Biochemist: The target is a DUF86 domain-containing protein, with this sequence: MSREYNLYLRDILEAIGRIERYTRGMDYEEFLADDLVQDGVIRNLMVIGEAVKLIPEPLKCEHADISWRKIAGMRDILIHAYFGIHNEIVWDVIRNKIPELQVAVRQMLDDEAA

The starting minibinder is: GLEEQEKILEKILEKVEKVDTKSPKALMNANVQITNLLVKFFSKDSPEGKSPKGDRVLDKAIQIYMFLKENLAKVMKSPAEYQKLQKEAEAEQ

Modelled complex:
Amino acid sequence: MSREYNLYLRDILEAIGRIERYTRGMDYEEFLADDLVQDGVIRNLMVIGEAVKLIPEPLKCEHADISWRKIAGMRDILIHAYFGIHNEIVWDVIRNKIPELQVAVRQMLDDEAA
Amino acid sequence: GLEEQEKILEKILEKVEKVDTKSPKALMNANVQITNLLVKFFSKDSPEGKSPKGDRVLDKAIQIYMFLKENLAKVMKSPAEYQKLQKEAEAEQ
């Protein structure tokens, strides 16, 4: 497999780590009140959404429980967020999609190292 | 379920097909509706929603969303004006 593909997997894990650090201990109301956290989360979600488009389809098929289309589609939504942000969608992704993605990407990297 | 979301999408599509792309208010009203639908799609992980049919409904919703955002960008002059119009449109829902 390509070395570039592993770099995308590592980029995803780094971006997830930043999102977790930025939102640690926050609830939704606190997230809505913090523009800097929102911007940091959105920036990292764009990295994740672009990077998941570059994961080979065979690897995605091994993790079919991941909502790959929703994660990639998030980037398309966020690229048009210049005039506004839809924090309900962002919050759902970071709480309900990102943890499962993290597990899947860690497994992909572990399988590659073996 | 997905059938309900699909019916909502078709109603929005009919509105968008007739939308005056020079009207910030008309564009924003449609944008609020498609955004509410997208929120429901992202918050619901069902086997039906993950199906090929669910993916096609989601793709269509994203296409409408991007179309409305692109046209809003052409008629809106600042993020502040966008946010003000968005809040007004949400209050009318």

Structural biologist: However plausible, the structures and binding effects here are all computed, not measured.

Biochemist: What is your verdict on P79S in the binder: a help, a hindrance, or neither?

Structural biologist: A predicted hindrance. Pro79, in helix 4, rests against the target's Phe83, and with serine no reliable bound arrangement emerges. A small polar side chain may be a poor partner for that aromatic ring. The starting sequence remains the working design.

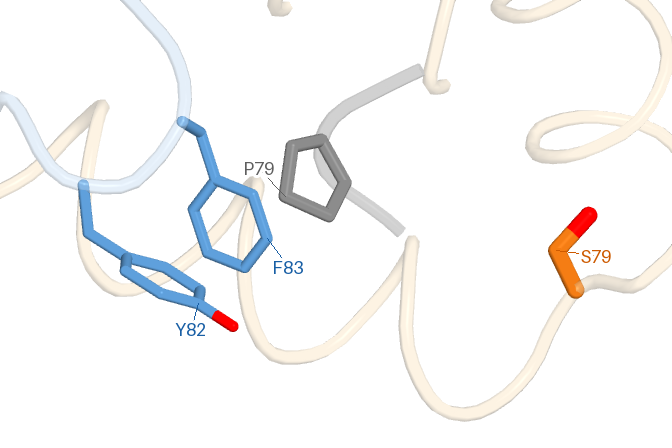
P79S is overlaid on the earlier pose beside target Tyr82 and Phe83, with the old side chain gray, the new one orange and target residues blue. Here and below, any dashes link polar atoms that lie close in one sampled model; only those that persist from model to model count as bonds in the text.

Biochemist: How does T35I affect the thermodynamic favourability of binding?

Structural biologist: It is predicted to go down, so threonine stays. Thr35, in helix 2, lies against the target's His86, while the isoleucine variant cannot be placed with confidence. Perhaps the larger, nonpolar side chain fits badly beside that histidine.

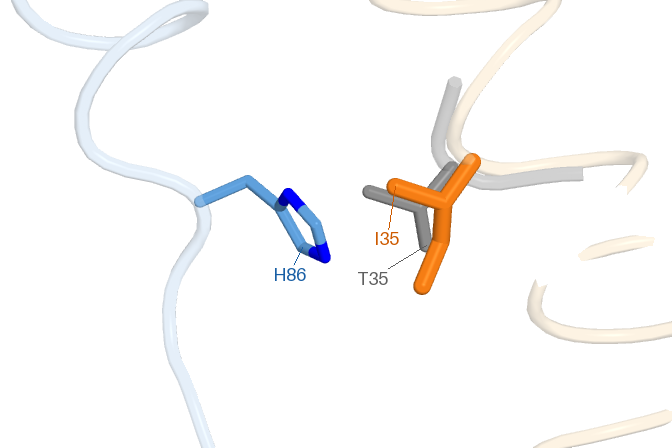
T35I is shown with target His86.

Biochemist: How would you characterise the impact of Q86M on the bound state?

Structural biologist: The modelled bound state is destabilised, and glutamine is retained. The binder's Gln86, in helix 4, has no consistent contact with the target, yet methionine leaves the pose uncertain. The contacts don't explain this.

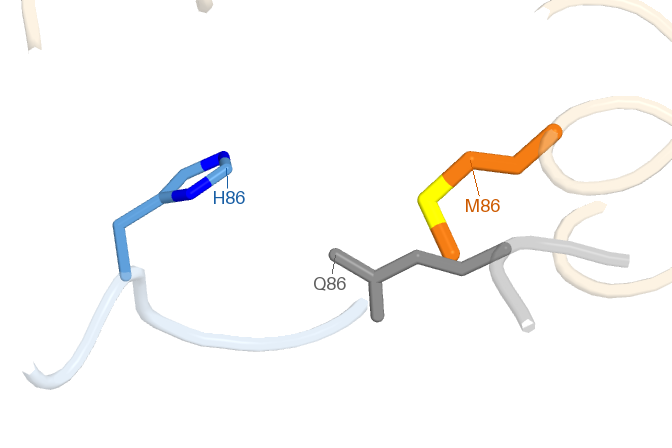
Binder substitution Q86M appears with target His86.

Biochemist: Does V39H help binding, hinder it, or neither?

Structural biologist: It is predicted to hinder, so valine stays. Val39, in helix 2, nestles against the target's Glu88 and Ile89; histidine gives no dependable pose. I infer that this spot suits a compact hydrophobic group better than a polar ring.

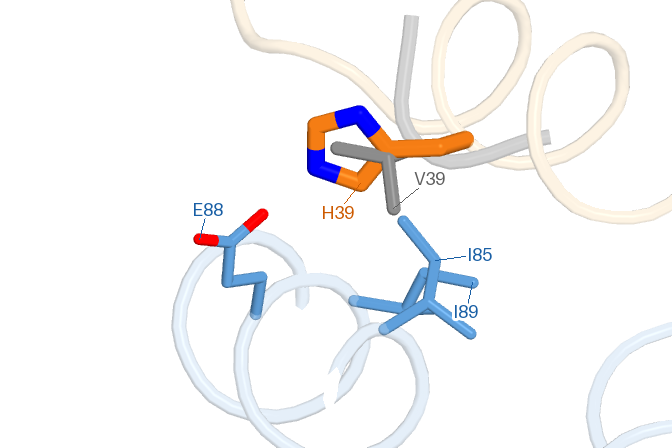
V39H is shown with target Ile85, Glu88 and Ile89.

Biochemist: What happens to the favourability of binding with Y82V?

Structural biologist: It is essentially unaffected in the prediction. Valine in helix 4 meets the target's Phe83 as the binder's Tyr82 does, although binder Pro79 loses its contact with that ring. An aromatic side chain seems dispensable here, but the working design keeps tyrosine.

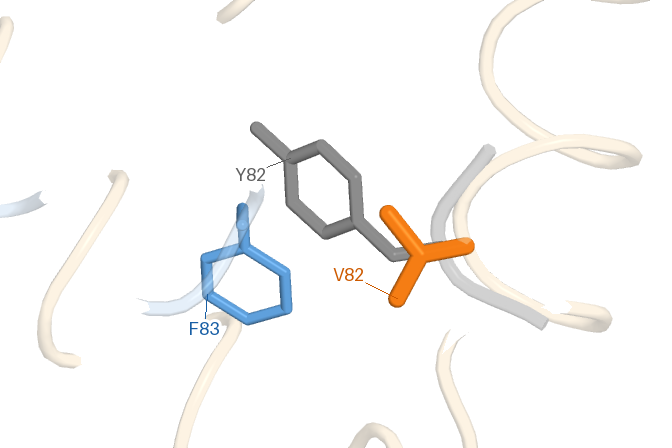
Y82V appears beside target Phe83, with the old binder overlaid on the new pose.

Biochemist: What does K44D do to the bound state?

Structural biologist: The computed bound state is stabilised, and K44D enters the working design. Either residue at this loop position makes a backbone hydrogen bond to the target's Lys70. Swapping a positive charge for a negative one near that lysine plausibly improves the electrostatics, even though binder Asp45 loses its salt bridge to it and its hydrogen bond to target Ser67.

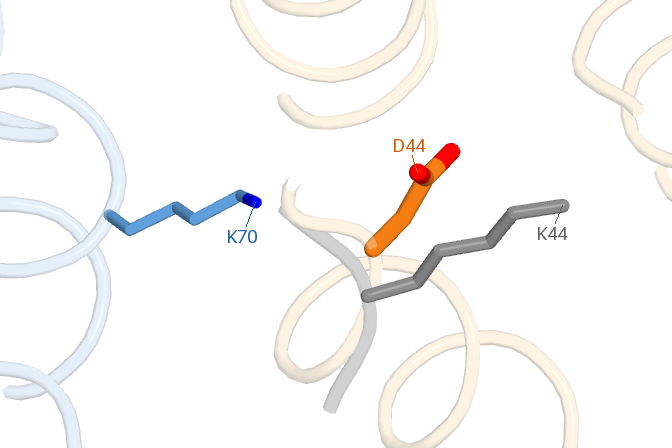
K44D is shown with target Lys70.

Biochemist: Could you give me your verdict on F42S?

Structural biologist: A large predicted hindrance, so it is dropped. From helix 2, Phe42 touches the target's Lys70, Met74, Ile77, Ile89 and Val93, and its backbone hydrogen-bonds to target Lys97. With serine there is no convincing pose, probably because so small a residue leaves this largely hydrophobic pocket empty.

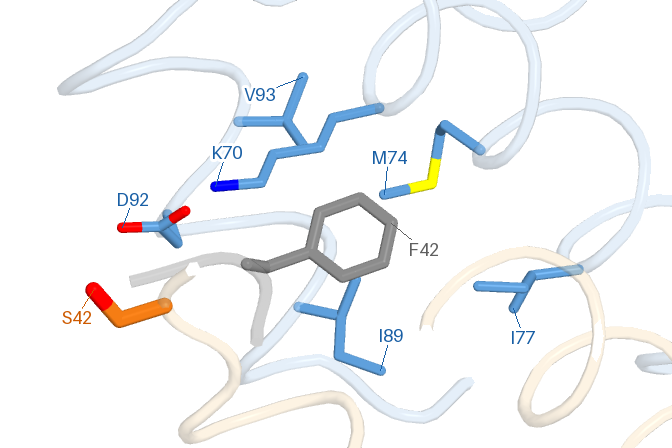
F42S is overlaid on the earlier pose among target Lys70, Met74, Ile77, Ile89, Asp92 and Val93.

Biochemist: How is the favourability of binding affected by M76I?

Structural biologist: It is predicted to stay about level, and methionine remains. The binder's Met76 reaches from a loop to the target's Phe83, whereas isoleucine makes no lasting contact. That interaction appears to contribute little.

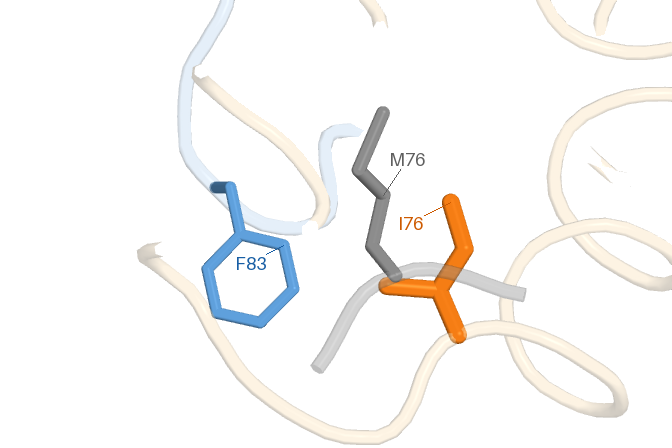
M76I is shown with target Phe83.

Biochemist: How does the bound state respond to K69Q?

Structural biologist: It is stabilised in the prediction, so K69Q joins K44D. Lys69, in helix 3, lies against the target's His80. Glutamine keeps that contact and adds the target's Tyr82, which binder Ala73 now touches too. A shorter, neutral side chain may let the helix settle against these rings.

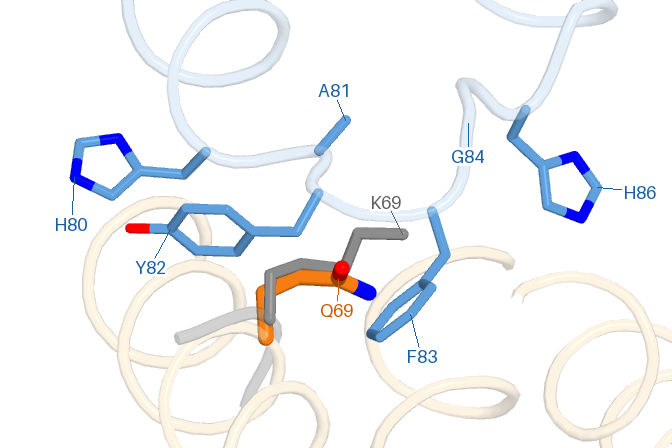
K69Q appears with target residues including His80, Tyr82 and Phe83.

Biochemist: Is D59Q a help, a hindrance, or neither?

Structural biologist: A hindrance to predicted binding, so aspartate stays. Asp59, in helix 3, sits against the target's Arg69 and forms a salt bridge with it. Neutral glutamine only grazes the arginine, which suggests that the charge pairing matters.

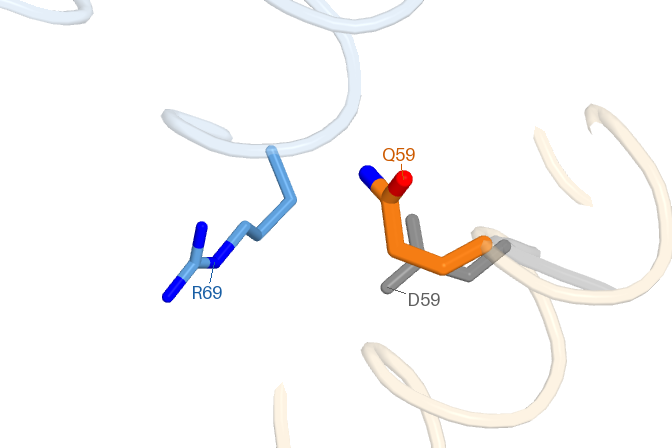
D59Q is shown with target Arg69.

Biochemist: What about the favourability of binding with Q69F?

Structural biologist: It is expected to fall, and the working design keeps Gln69. Phenylalanine still touches the target's His80 but trades target Tyr82 for Phe83. Although binder Pro79 picks up that tyrosine, binder Ile62 loses target Ile77, and binder Met66 and Glu70 both lose His80. The bulky ring may disturb the seating of helix 3.

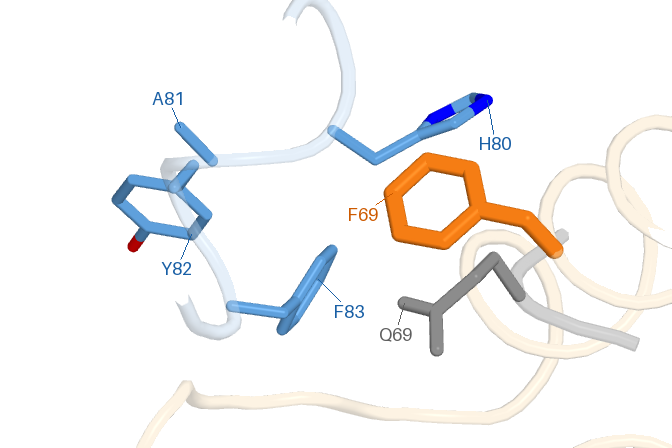
Q69F appears with target His80, Ala81, Tyr82 and Phe83.

Biochemist: How would you describe the effect of P79K on the bound state?

Structural biologist: Its computed stability is roughly unaltered, so proline stays. Lysine preserves the contact with target Phe83, while binder Gln69 loses target Tyr82. Lysine's long hydrocarbon stem may supply a packing surface, as proline's ring does, that serine lacks.

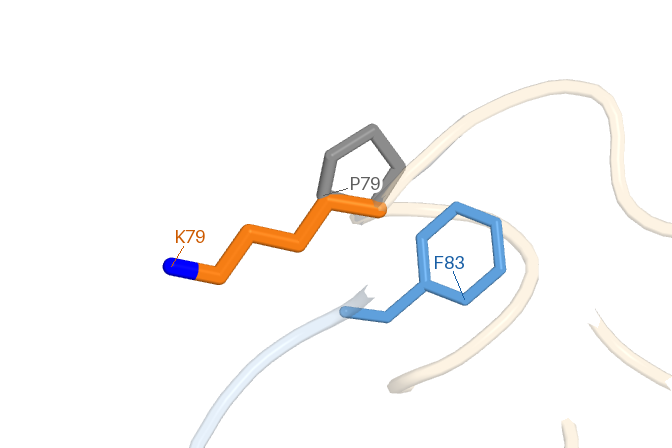
P79K is shown with target Phe83.

Biochemist: And your verdict on F42Y?

Structural biologist: A predicted help, and it is carried forward. Tyrosine keeps phenylalanine's contacts with the target's Lys70, Met74, Ile77, Ile89 and Val93, along with the backbone hydrogen bond to Lys97. It also hydrogen-bonds to the target backbone at Lys70 and Met74. The likely advantage is a hydroxyl that finds polar partners while the ring still fills the pocket.

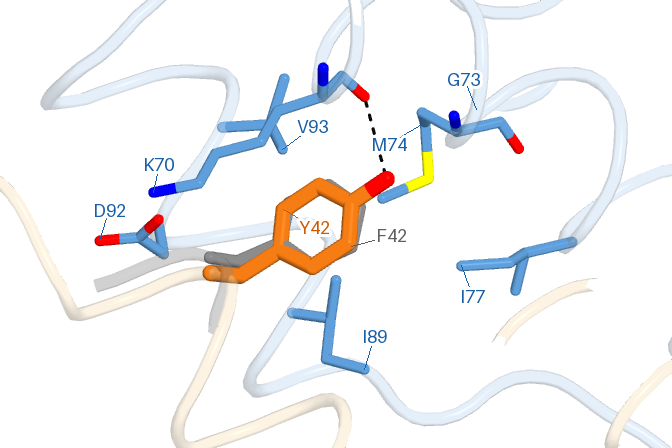
F42Y appears among target residues including Lys70, Met74, Ile77, Ile89 and Val93.

Biochemist: Does F41I change how favourable binding is?

Structural biologist: Predicted favourability goes up, and the working design takes Ile41. Both residues at this helix 2 position hydrogen-bond through the backbone to the target's Lys70. Elsewhere, binder Tyr65 gains contact with target His80. The helices might sit a little differently, but the local contacts offer no explanation.

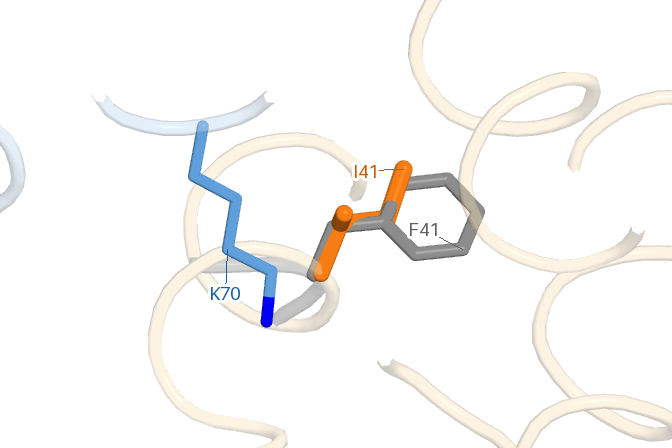
F41I is shown with target Lys70.

Biochemist: What is the impact of Y65F on the bound state?

Structural biologist: Its modelled stability is much the same, so Tyr65 stays in helix 3. Both rings lie against the target's Ile77 and His80, and phenylalanine adds Ala81. Binder Gln69 also gains a hydrogen bond to the backbone of target Tyr82, and binder Ala73 meets target Phe83. The hydroxyl seems unnecessary here, and extra contacts need not improve a design.

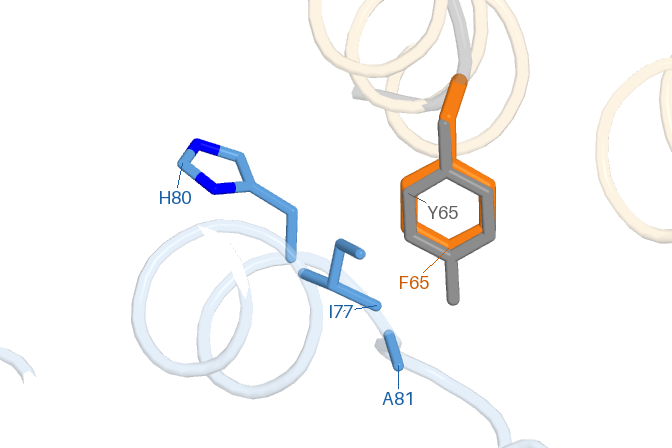
Y65F appears with target Ile77, His80 and Ala81.

Biochemist: On the present working design, is M76I a help, a hindrance, or neither?

Structural biologist: Neither, really, by the prediction, so Met76 remains. This time isoleucine does touch the target's Phe83, as methionine does. A similar outcome with or without that contact again suggests that it matters little.

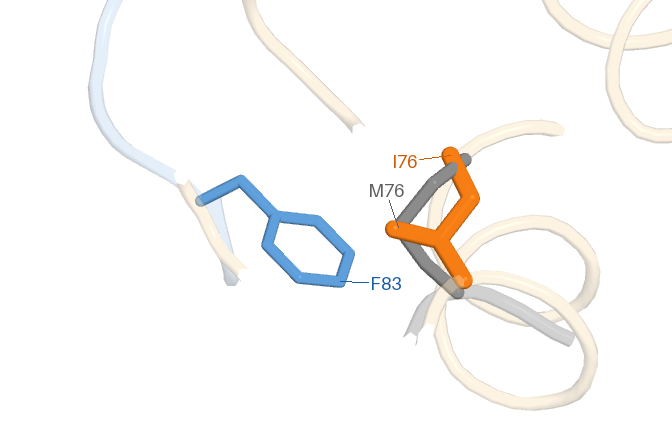
M76I is drawn beside target Phe83.

Biochemist: How does S43K affect the favourability of binding?

Structural biologist: It is computed to be about unchanged, and serine stays. Ser43, in helix 2, only brushes the target's Asp92, while lysine lies against target Glu88 and forms a salt bridge. The cost of taking water from the charges and restraining a flexible side chain may offset the attraction.

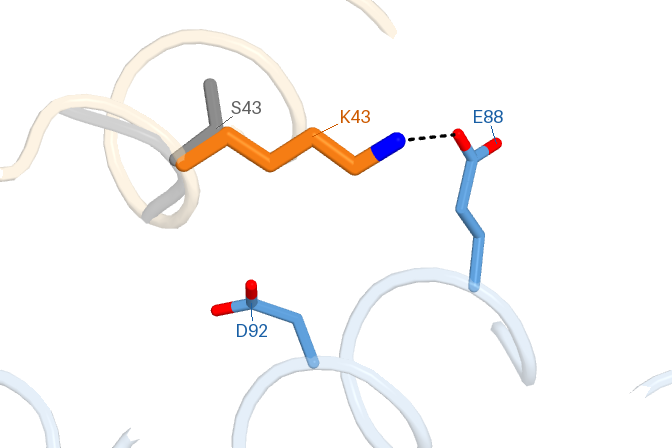
S43K is shown with target Glu88 and Asp92.

Biochemist: Which design comes out best overall?

Structural biologist: The one combining F41I, F42Y, K44D and K69Q. It has a confidently modelled interface and is predicted to bind far better than the start. Its sequence is: GLEEQEKILEKILEKVEKVDTKSPKALMNANVQITNLLVKIYSDDSPEGKSPKGDRVLDKAIQIYMFLQENLAKVMKSPAEYQKLQKEAEAEQ

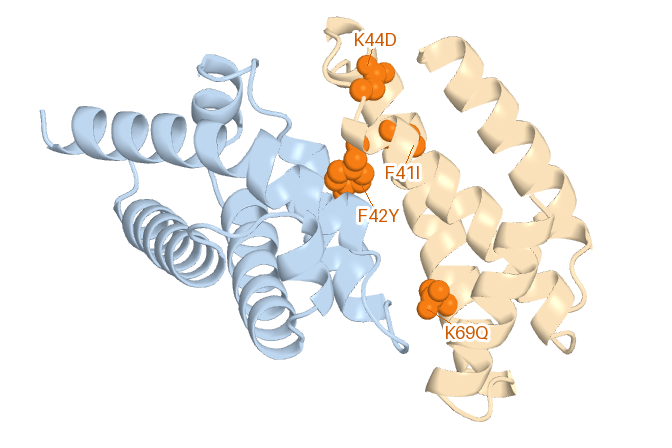
The whole final complex shows the target in pale blue and the binder in pale orange, with side chains that differ from the start as orange spheres.

Biochemist: So what does this target want from a binder?

Structural biologist: The predictions favour an aromatic anchor at binder position 42, in the pocket lined by target Met74, Ile77, Ile89 and Val93. Tyrosine, which also bonds to the target backbone, does best of those tried. Nearby on the binder, they prefer isoleucine to phenylalanine at 41 and favour the compact Thr35 and Val39. Aspartates at binder positions 44 and 59 suit the target's positive Lys70 and Arg69, and glutamine at binder position 69 suits its His80 and Tyr82.

Around target Phe83, binder positions 76, 79 and 82 tolerate other side chains with some hydrocarbon surface, and either tyrosine or phenylalanine serves at 65. In the binder, the predictions argue against serine at 79, methionine at 86, more bulk at 35 or 39, phenylalanine at 69, losing the charge at 59 and, above all, trading the ring at 42 for a small polar side chain.